Target, a VWA domain-containing protein from Acidobacteriota: MGASLGLIALSLLLATTERAVAVVQAPDSPVRLEKLKILSTDDAPPVLIYAATNLTDNELEQFTVTVFVFNREGRLKARQVAPGRRTLEARGTKYSAMVLDVGAIDATDTFMAGVDQAQRAGSEQWWRSDLRTLAEEAAKRSLSLKPVA

Starting binder, a 93-residue minibinder: ESAILFEVEGEDKNGNPVFMVFIANKDGILRPLGVWTPDDDYPPLNLDPLNVEITNIEVESPFDDPEEKEQLKEEFKELFKEAQEELEEEEEQ

The site had two main parts. The target's leucine-rich stretch from L5 to L14 paired with the binder's third strand, while the target's V47, I49 and Y95 to V99 offered a largely hydrophobic sheet surface, bordered by K35, K37 and D43. All structures and outcomes here were computed by a prediction model, not measured, and real binding may differ.

Introduced into the binder, Y42W+E68R gave an improved predicted affinity. W42 lay against target K37 as the tyrosine had, and R68 only grazed target S4 and L5. These similar contacts did not explain the gain. This mutant became the parent sequence.

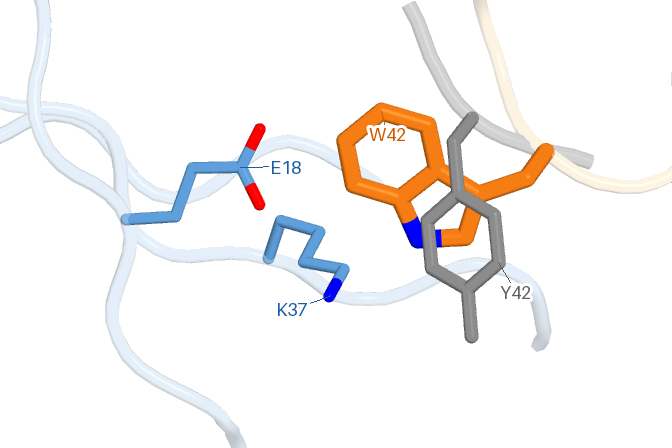
Y42W with target E18 and K37, showing the old side chain in gray, the new one in orange and target residues in blue. Dashes in these pictures mark polar contacts in a single prediction; the description keeps to bonds found in a majority of the models.

The A24Q+D27K mutant was predicted to bind about as well as the parent sequence. On the second strand, Q24 reached target L5, where alanine had brushed L7. K27 gave up the aspartate's faint contacts, and W42 left target K37. Neither mutation was kept.

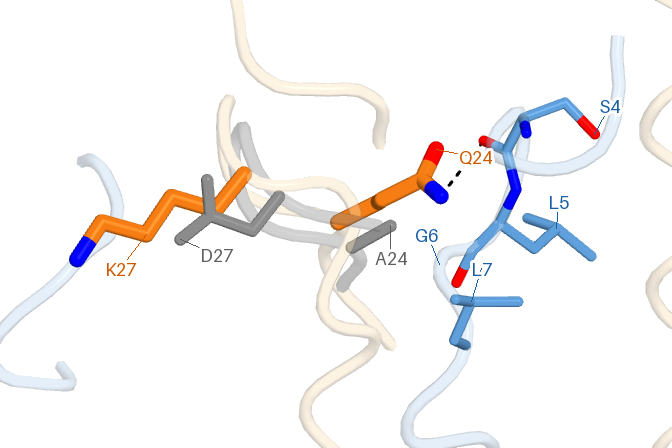
A24Q+D27K with target S4, L5, G6 and L7.

With G34H+D40G, the predicted verdict was improvement. Histidine filled a third-strand position that had made no lasting contact, resting against target L39 and I49. G40 lost a backbone hydrogen bond to target K35, and W42 slipped off K37. Covering hydrophobic surface plausibly outweighed those losses, and both mutations were carried forward.

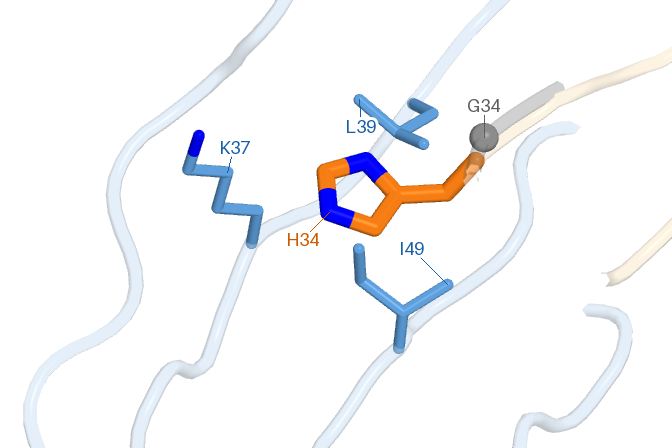
G34H with target K37, L39 and I49.

When A24L+K26P was introduced into the parent sequence, modelled binding weakened. Leucine reached target L5, as glutamine had, and loop position 26 stayed off the target. The pose moved, binder F6 lost target L7, and binder N25 switched its hydrogen bond from the side chain of target D43 to its backbone. Proline may have strained the loop.

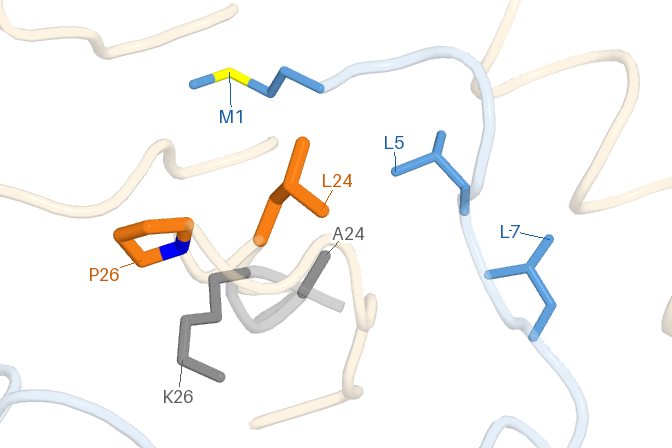
A24L+K26P with target M1, L5 and L7.

Introduced together, G28W+W42T raised the expected affinity. Position 28 kept its backbone hydrogen bond to target I8, and the new indole spread across target L5 to I8, probably shielding that greasy loop. T42 merely skimmed target K37, whereas W42 had by then settled against L14. This mutant became the parent sequence.

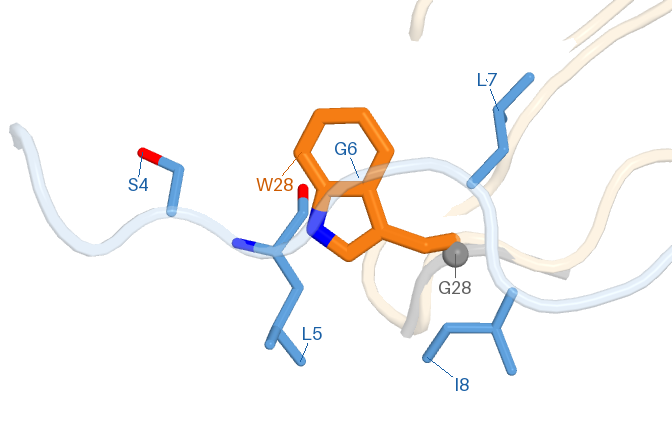
G28W with target S4 through I8.

The K26P+T42W mutant bound worse in the prediction. P26 hardly reached target D43, and the restored tryptophan found no stable partner, losing the threonine's light touch on K37. The contacts explained little, although both mutants containing P26 had fallen behind.

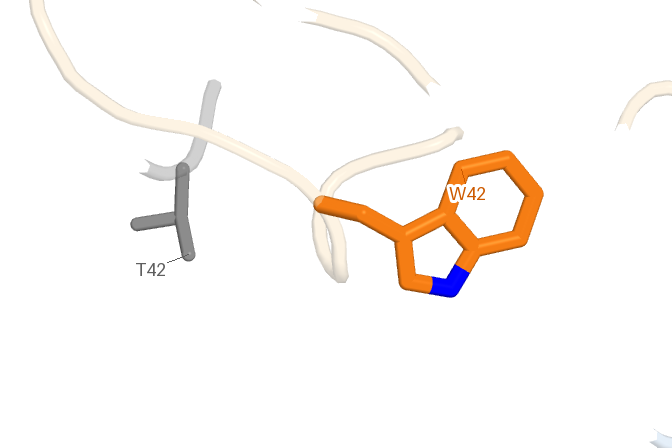
T42W, with the old binder laid onto the new pose and no target residue close enough to draw.

For T37H+R68I, the computed verdict was impairment. H37 lost the threonine's glancing contacts with target K35 and Y95, while I68, on the helix, sat more firmly against target L5 than arginine had. That added hydrophobic contact did not yield a net gain.

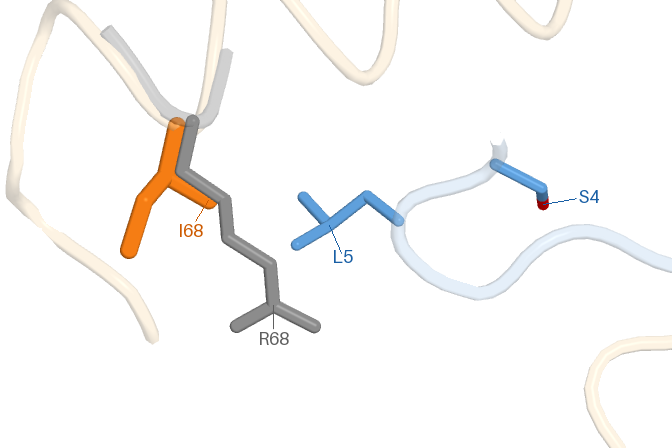
R68I with target S4 and L5.

When E1D+S2D entered the parent sequence, predicted binding weakened sharply. The binder's N-terminus had lightly touched target P45, V99 and D101; afterwards only D1 grazed P45. Farther away, binder F6 and L30 lost target L7. Extra negative charge near target D101 may have been unfavorable, but such peripheral contacts hardly accounted for so large a drop.

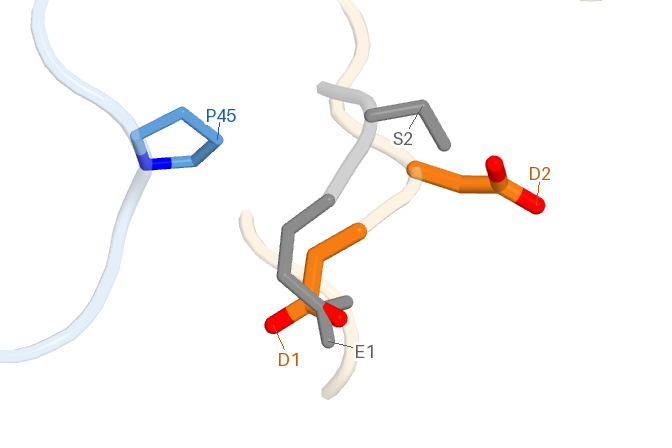
E1D+S2D with target P45.

Introduced into the binder, D39N+L79A compromised the modelled affinity. Position 39 was off the target before and after. On the helix, L79 had supported target L7 and A9, but alanine reached only L7, and binder W28 lost its backbone bond to target I8. The smaller side chain probably left this segment less well held.

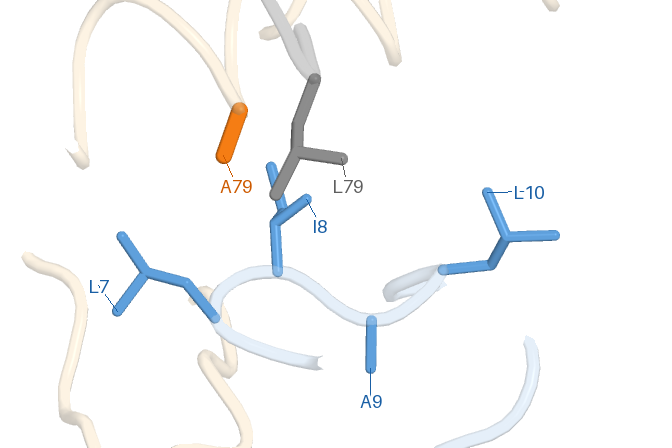
L79A with target L7 through L10.

The F19W+R31Y mutant was expected to bind worse. W19 met target Y95 just as phenylalanine had. R31 had formed a salt bridge with target D43 and hydrogen bonds to S11 and the L13 backbone. Tyrosine lay against S11, L13 and L14 without those bonds, suggesting that packing could not replace the arginine's polar network.

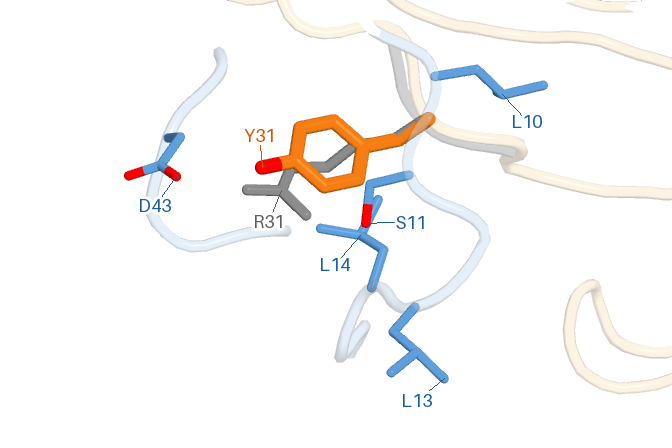
R31Y with target L10, S11, L13, L14 and D43.

With W28Y+R31N, the predicted verdict was severe impairment. Y28 kept the backbone bond to target I8, but its ring met A3 instead of covering L5 to I8. N31, short and neutral, touched target L14 and lost the arginine's polar bonds. Either change could have driven the decline.

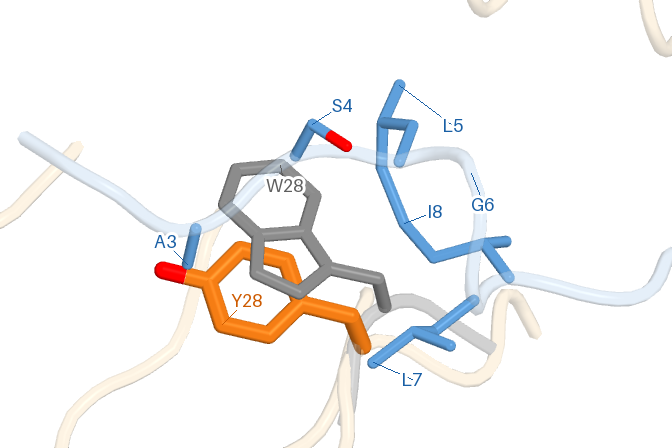
W28Y with target A3 through I8.

When W28G+W36Q was introduced, computed binding was weakened. Glycine retained only the backbone bond to target I8. Farther along the third strand, Q36 still met target Y95 but no longer I49. Both mutations removed an aromatic cover from hydrophobic surface, the likely cost.

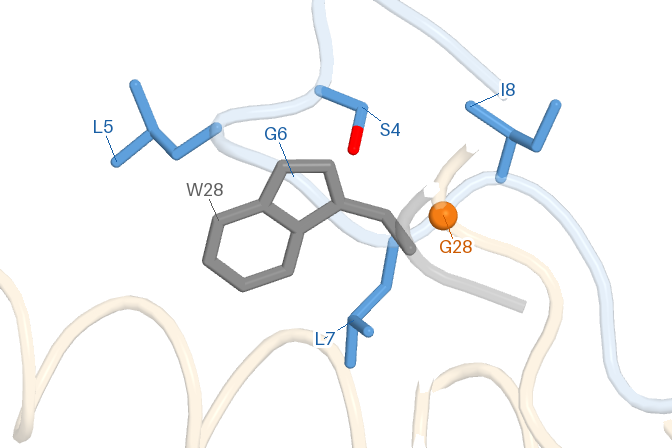
W28G with target S4 through I8.

Introduced into the parent sequence, L33Y+E60P greatly reduced the predicted affinity. Leucine had rested on target V47; tyrosine also reached L39, T41 and A44 and hydrogen-bonded to T41. However, the pose moved, and binder L5, F6 and F22 lost target V47, L7 and L10, respectively. The ring may have been too bulky, or P60, which lost a faint contact with target R86, may have distorted the fourth strand.

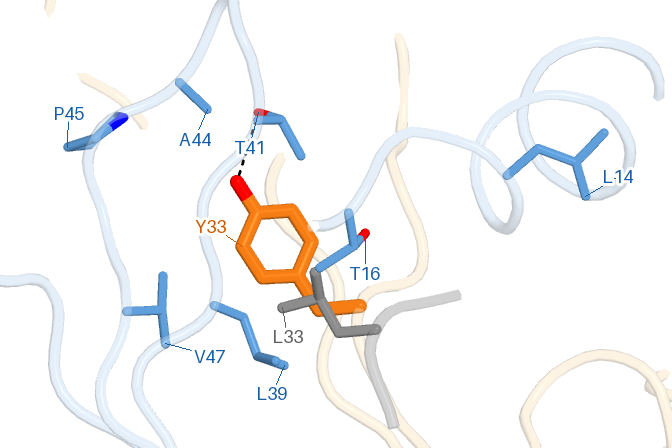
L33Y with target L14, L39, T41, A44, P45 and V47.

The W28G+D41E mutant bound worse in the model. G28 again uncovered the target's L5 loop, while the longer E41 moved its salt bridge from target K35 to K37. Since a charge pair survived, the missing indole seemed the likelier cause.

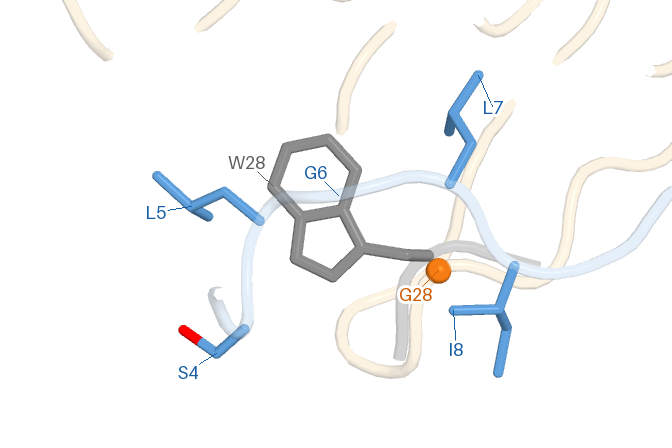
W28G with target S4 through I8.

For W28G+H34A, the expected verdict was impairment. Position 28 lost its side-chain contacts, and A34 scarcely reached target L39 and I49, which histidine had covered. Every mutant reverting W28 to glycine had now declined, supporting a role for tryptophan, although it was never changed alone.

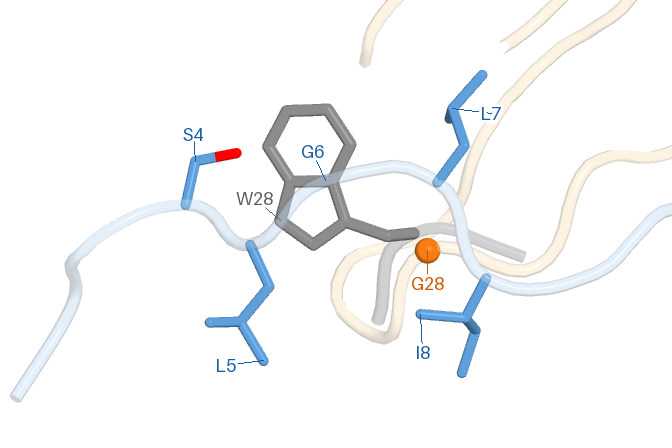
W28G beside target L5, G6, L7 and I8.

When V21K+D27E was introduced, predicted binding fell steeply, and the model could not place the binder reliably. V21 had sat just within reach of target I49 and A97, and D27 had brushed I8. Burying lysine against that nonpolar sheet was a plausible cause, but there were no dependable new contacts to confirm it.

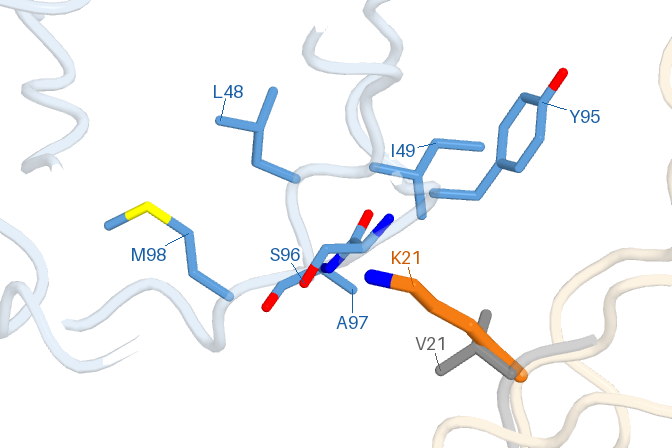
V21K laid onto the earlier design's pose, with target L48, I49 and Y95 through M98.

Introduced into the binder, E7D+L79F lowered the modelled affinity. On the first strand, the shorter D7 kept a hydrogen bond to target S96 but lost the R86 salt bridge and the bond to the A97 backbone. F79 only skimmed target G6 and I8 instead of supporting L7 and A9. The pose shifted, and binder W28 lost target G6 and L7. Both replacements seemed to fit less well.

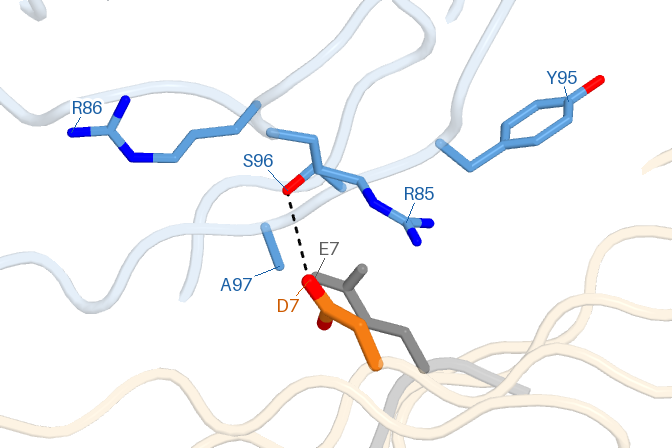
E7D with target R85, R86, Y95, S96 and A97.

The best design was the G28W+W42T mutant, which differed from the start by G28W+G34H+D40G+Y42T+E68R. It had a confidently modelled interface and was predicted to bind far better than the starting binder.

Final sequence: ESAILFEVEGEDKNGNPVFMVFIANKDWILRPLHVWTPDGDTPPLNLDPLNVEITNIEVESPFDDPERKEQLKEEFKELFKEAQEELEEEEEQ

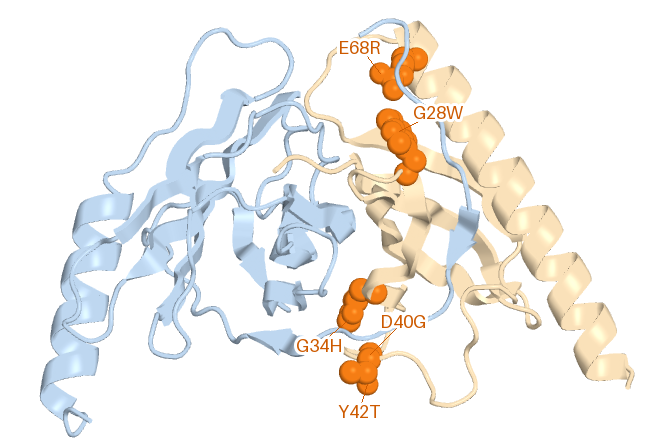
The final complex, with the target in pale blue, the binder in pale orange and side chains that differ from the start as orange spheres.

The predictions favored a binder whose third strand paired with target I8, A9 and S11 through binder positions 28 and 30, with side chains covering the hydrophobic surface on either side. That meant tryptophan at 28 over target L5 to I8, leucine at 33 against V47, histidine at 34 over L39 and I49, and tryptophan at 36 against I49 and Y95. Leucine at 79 supported target L7 and A9, and the untested binder L5 covered V47 and A97 to V99. The favored polar anchors were long: arginine at 31 for target D43, S11 and L13, and glutamate at 7 for R86, S96 and A97.

The predictions disfavored mutants with lysine at 21, tyrosine at 33, a smaller or bulkier residue at 79, proline at 26 or 60, or paired aspartates at the N-terminus. Because every mutant carried two mutations, these preferences remained inferences. Added contacts were no guarantee of a predicted gain, particularly when the pose moved and existing ones were lost.